Q: What is the starting design, and how does it sit on its target?

A: It is an 80-residue minibinder against a phage ABA sandwich domain-containing protein. The structures and binding effects described here are predicted by a model, not found by experiment.

Q: The target's sequence, possibly one domain of the protein, is: MKDPELDILIKELETTRDMSIASFDGVLHALAYLLAQTTLPSAENLSKTDAAMLIADEAYPNWSIHIRGRTNDRDGHWHCTLRENDSRDSDAAIGIGRSPVLAQAVLAALMRLAMAQKA

The starting binder is: MKRFEKIEADIGDNDTYIELGPFFIFKVTDGSLSVIIKPPDNKESKKEQIKSLEKLLKKVKPSIHKEVIEALIKYLKRLQ

Which parts meet?

A: The binder's third strand runs along a target strand, with backbone hydrogen bonds from binder G31, L33, V35 and I37 to target T71, G69, I67 and I65, respectively. The binder's third helix lies across target T71 and W78 and a helical face bearing T49, D50, M53, L54 and D57.

Q: What does L72I+Y75L do to the binder?

A: Both residues are in the third helix, where L72 touches target M53 and Y75 covers target M53, L54 and D57. The variant ranks far lower, and the model cannot place it reliably. Losing the broad ring or adding a branch near the helix backbone may spoil the fit, but the two effects cannot be separated.

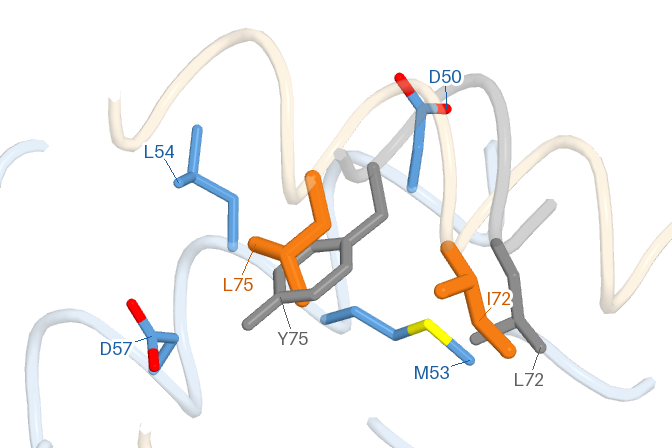
L72I+Y75L beside target D50, M53, L54 and D57, with old side chains gray, new ones orange and target residues blue. Only one of the repeated predictions is pictured each time, with dashes for its possible hydrogen bonds; the text goes by what most predictions agree on, which may be fewer bonds.

Q: What about S34Y, in the pairing strand?

A: Binder S34 only grazes target I67 and R68. Predicted affinity is higher, and this becomes the working design. Tyrosine hydrogen-bonds to target H66 and rests against R68, probably because its ring spans a surface that serine cannot reach. Binder D30 gains a salt bridge to target R70, while G31 loses its backbone pairing with target T71.

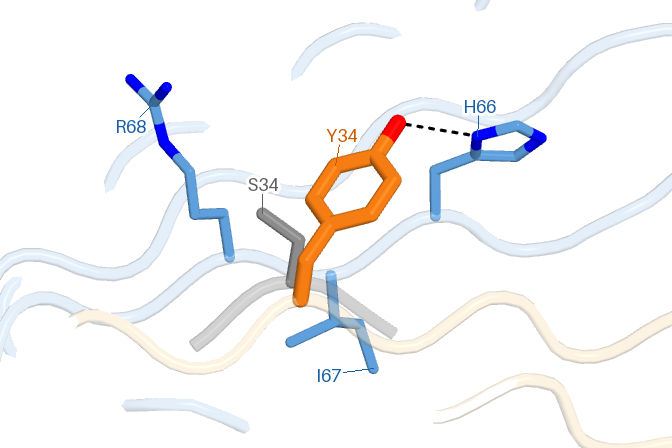
S34Y with target H66, I67 and R68.

Q: How does P39L fare?

A: Binder P39, in the loop after the strand, nestles against target P61, N62 and W63. The variant comes out far behind in the prediction. Leucine trades those neighbors for target D57, suggesting that proline's compact, rigid ring holds the loop where it fits.

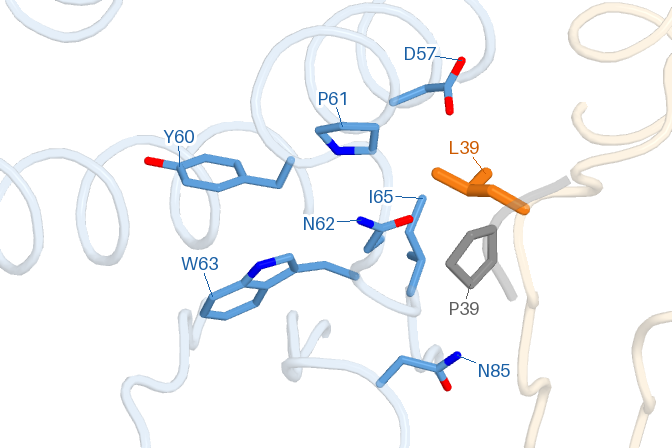
P39L among target D57, Y60, P61, N62, W63, I65 and N85.

Q: And L33I+P40K?

A: Binder L33 pairs its backbone with target G69, and the loop residue P40 touches target D57. The ranking is about level, so neither mutation is kept. I33 preserves the pairing and reaches target W78, and K40 forms a salt bridge with target D57, yet these additions bring no net predicted gain.

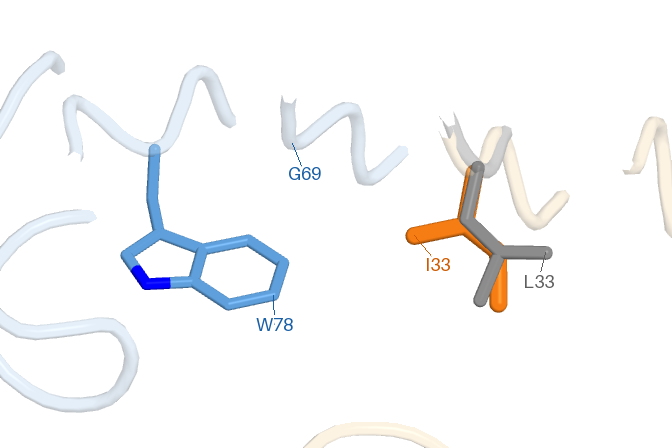
L33I near target G69 and W78.

Q: What happens with L33Q?

A: This replaces the same leucine opposite target G69. It ranks far lower, with no dependable binding arrangement. Glutamine can make the same backbone bonds, so the likely problem is a polar side chain where the strand needs a hydrophobic one.

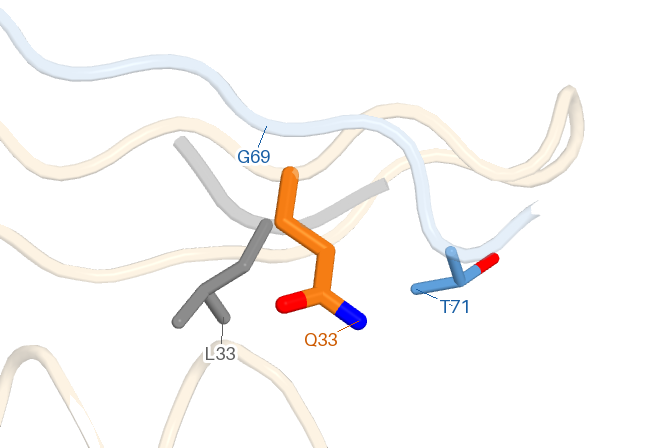
L33Q near target G69 and T71.

Q: What comes of E5D+Y34L?

A: Binder E5, in the first helix, has no lasting contact with the target, whereas Y34 engages target H66 and R68. Predicted affinity is lower. D5 makes no lasting contact either, and L34 loses the hydrogen bond and merely brushes target I67 and R68. The missing ring is the likelier cause, though E5D could contribute.

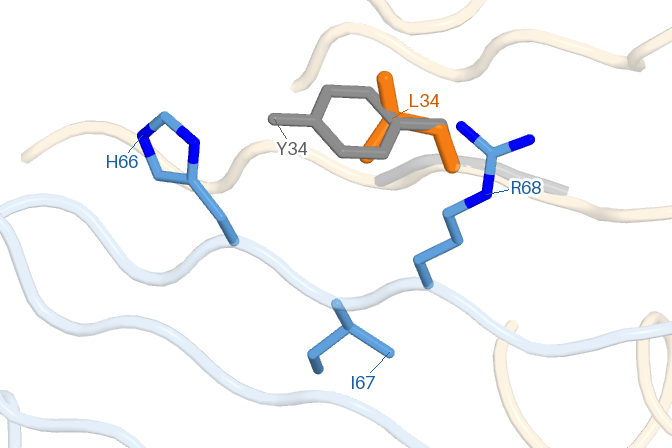
Y34L with target H66, I67 and R68.

Q: How about D30W+V35I?

A: Binder D30, in the loop before the strand, forms a salt bridge with target R70, and V35 pairs with target I67. The pair falls far behind in the prediction, and its placement is uncertain. Removing the charge or crowding the strand could each be responsible.

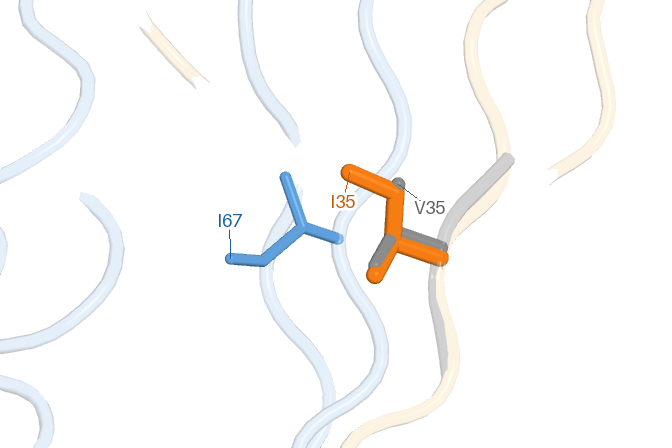
V35I beside target I67.

Q: What does I36N do?

A: Binder I36 leans from the strand onto target H66. The variant ranks lower. Asparagine still touches H66, but binder Y34 loses its hydrogen bond to that residue, and binder S32 loses contact with target R70. Isoleucine, which suits strands well, may keep its neighbors aligned.

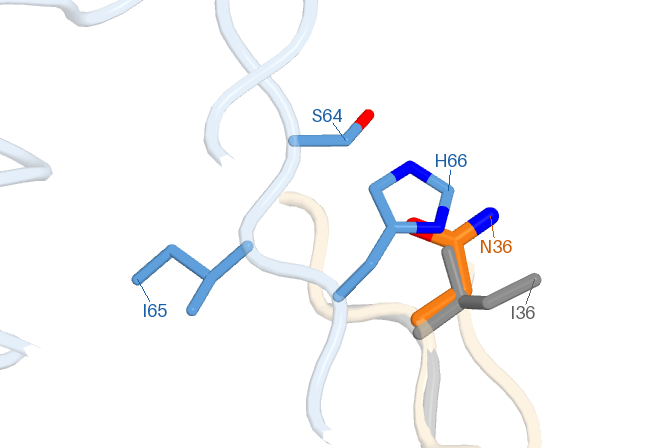
I36N with target S64, I65 and H66.

Q: And I37V+P40N?

A: Binder I37 pairs with target I65 and touches both it and M53, while P40 meets target D57. This variant comes out ahead in the prediction and becomes the working design. V37 retains the pairing and contact with I65 but leaves M53, and N40 has no consistent target partner. Fewer contacts do not explain a gain; a smaller side chain or a freer loop might ease the fit.

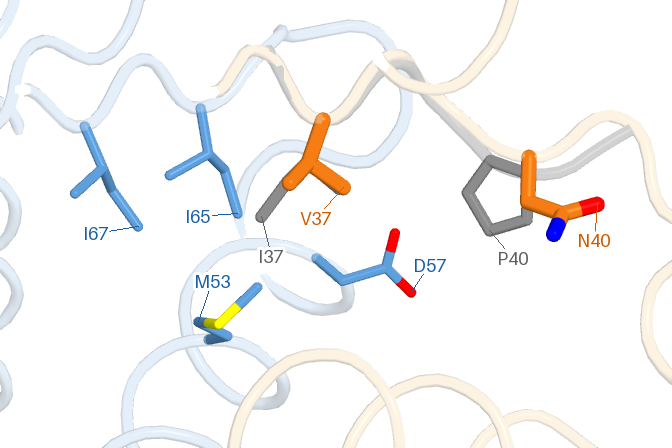
I37V+P40N with target M53, D57, I65 and I67.

Q: What is the result of L33H+K74I?

A: Binder L33 faces target G69, and K74, in the third helix, touches target D50. Predicted affinity is far lower, and the model settles on no clear arrangement. A polar residue at 33 would echo the glutamine result, although K74I may share the blame.

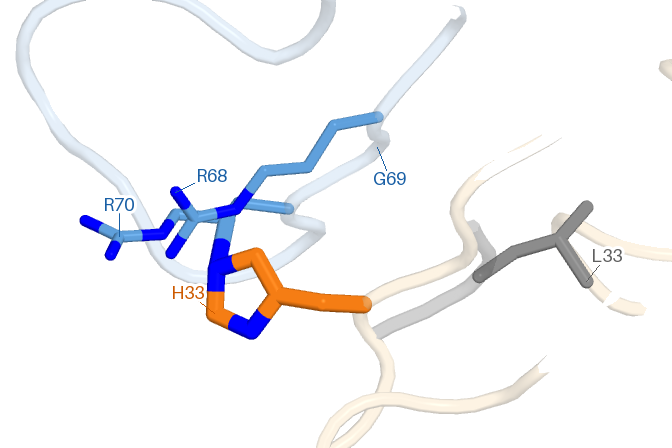
L33H near target R68, G69 and R70.

Q: What about Y34H?

A: Binder Y34 lies against target H66 and R68 and hydrogen-bonds to H66. The ranking hardly moves, and tyrosine stays. Histidine keeps only the R68 contact, which suggests that a flat ring against the arginine matters more than the hydrogen bond.

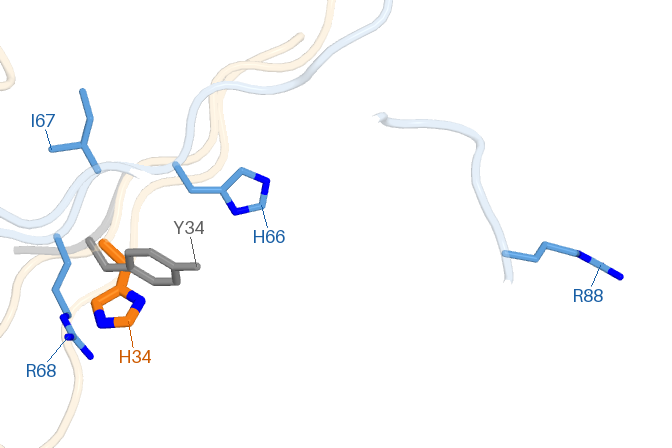
Y34H with target H66, I67, R68 and R88.

Q: How does P39H+L72F turn out?

A: Binder P39 now touches target N62, W63 and S64, and L72 touches target M53. The variant ranks lower, and the binder sits differently. H39 meets target D57 and hydrogen-bonds to the backbone of P61, F72 reaches target I67 as well as M53, and Y34 loses its bond to target H66. Either larger side chain could be displacing the binder.

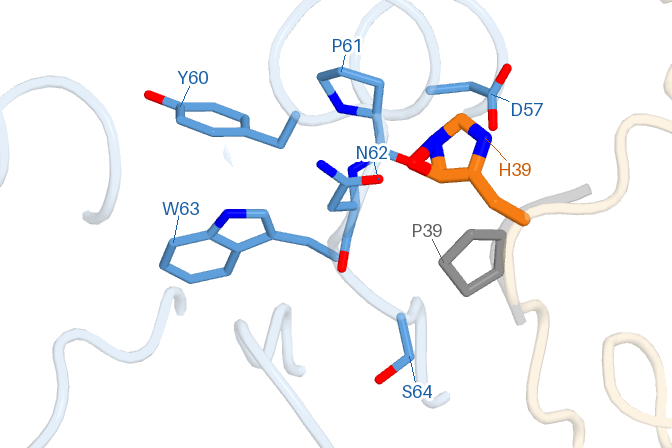
P39H among target D57, Y60, P61, N62, W63 and S64.

Q: What does L33I+K74E give?

A: The original residues are binder L33, paired with target G69, and K74, against target D50. Predicted affinity is far higher, making this the working design. I33 keeps the pairing and fits closely against G69. The binder's first helix also joins in, with I7 touching target H66 and the backbones of D10 and I11 accepting hydrogen bonds from target R68.

Q: Which mutation accounts for that?

A: Neither is isolated, and L33I made no net difference earlier alongside P40K. E74 still touches target D50, a like charge, so that contact offers no explanation. The recruited helix is a plausible source of the gain.

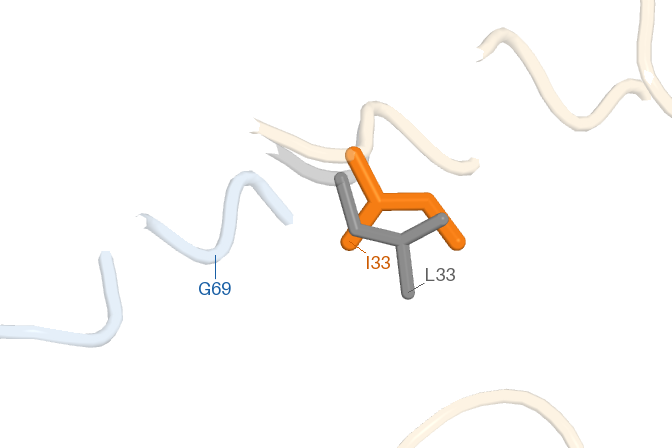
L33I beside target G69.

Q: What about L79K?

A: Binder L79, at the end of the third helix, now only skims target L54 and D57. Predicted affinity is essentially unchanged, and the mutation is not kept. Lysine touches L54 and forms a salt bridge with D57, but an exposed charge pair may be worth little in competition with water.

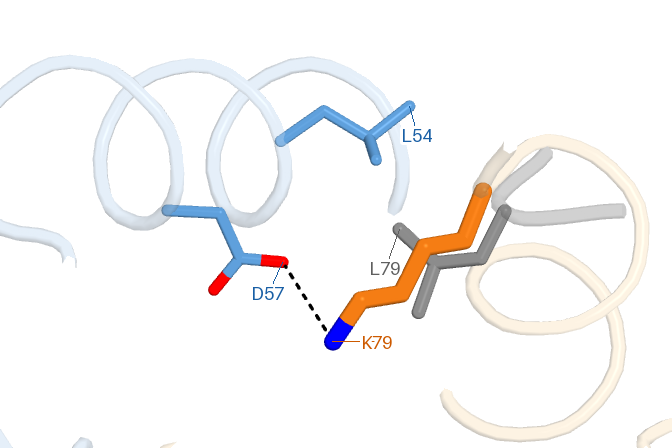
L79K with target L54 and D57.

Q: And E67Q+L79T?

A: Binder E67, also in the third helix, rests on target W78, and L79 has the same faint contacts. The variant ranks about the same and is set aside. Q67 still meets W78, and T79 touches target L54. The charge at 67 appears dispensable, and position 79 seems tolerant.

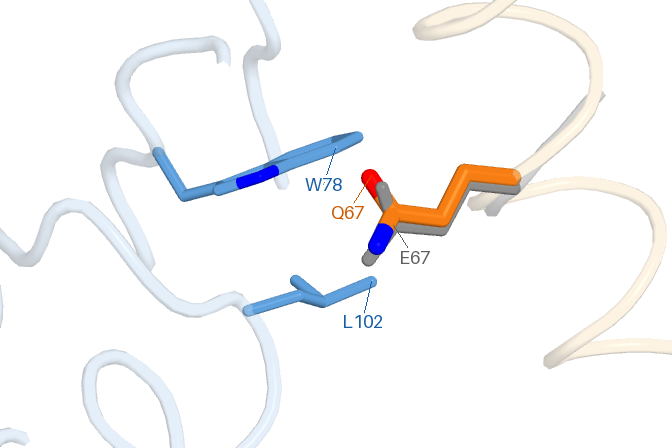
E67Q near target W78 and L102.

Q: How does Y34N+K59R do?

A: Binder Y34 engages target H66 and R68, while K59, in the second helix, has no regular target contact. The variant comes out far behind in the prediction. R59 also lacks a partner. N34 touches R68 but leaves H66, and binder I7, D10 and I11 lose their hold on those target residues, which points toward position 34.

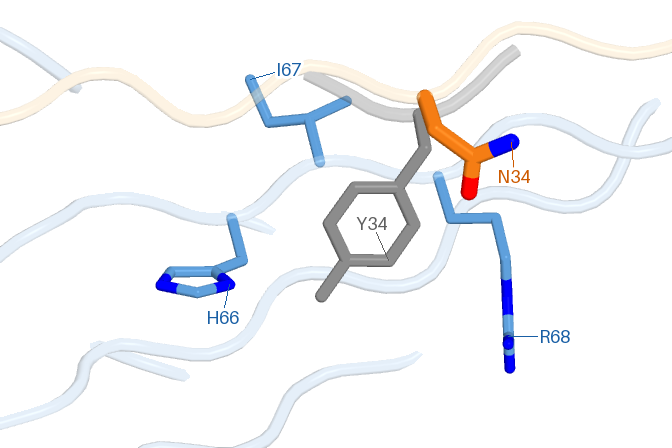
Y34N with target H66, I67 and R68.

Q: What does Y34N do by itself?

A: It replaces the same tyrosine on target H66 and R68, with binder K59 intact. It too ranks far lower, so K59R is not needed for the drop. Again N34 retains only R68, and the first helix loses the same contacts. An aromatic ring may position that arginine for the helix in a way a small amide cannot.

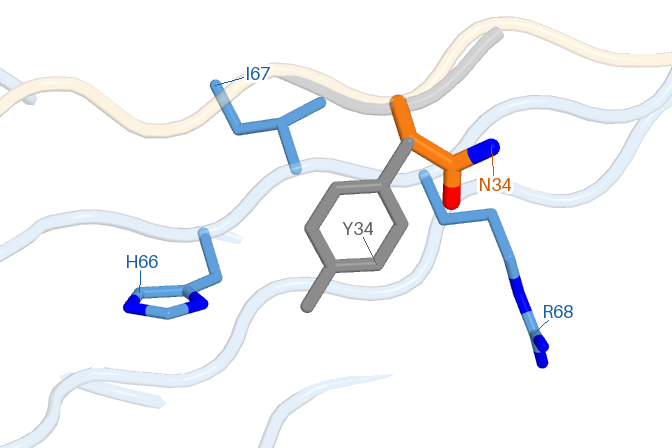
Y34N alone, with target H66, I67 and R68.

Q: Which design is best overall?

A: The working design carrying L33I+S34Y+I37V+P40N+K74E ranks far higher than the start, and its interface is predicted with confidence. Its sequence is: MKRFEKIEADIGDNDTYIELGPFFIFKVTDGSIYVIVKPNDNKESKKEQIKSLEKLLKKVKPSIHKEVIEALIEYLKRLQ

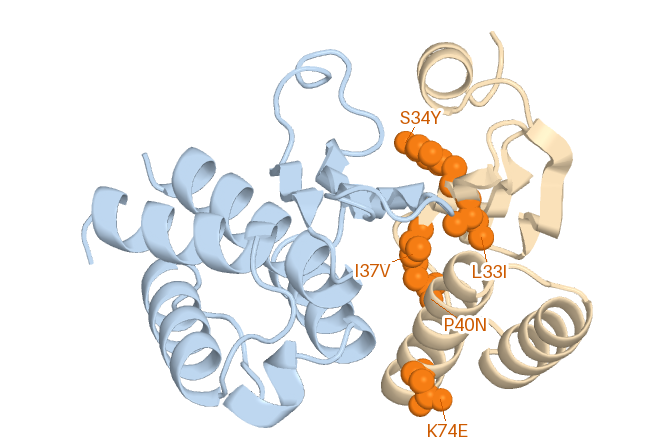
The final complex, with the target pale blue, the binder pale orange and side chains that differ from the start as orange spheres.

Q: What does this target want from a binder?

A: The predictions favor a strand whose positions 33, 35 and 37 pair with target G69, I67 and I65. The best design has isoleucine, valine and valine there, plus isoleucine at 36 against target H66. Binder position 34 favors an aromatic ring, tyrosine or histidine, against target R68, and the first helix adds contacts to target H66, R68 and R83. Proline suits binder position 39, beside target N62 and W63.

On the third helix, the best design keeps I64 and V68 against target W78, L72 against M53, Y75 across M53, L54 and D57, and R78 in a salt bridge with D50. Of these, only 72 and 75 are varied, and never alone.

The predictions argue against polar residues at binder position 33, asparagine at 34 or 36, and replacing P39 with something bulkier. L72I+Y75L and D30W+V35I are disfavored as pairs. Extra salt bridges to target D57, from binder position 40 or 79, bring no evident predicted benefit.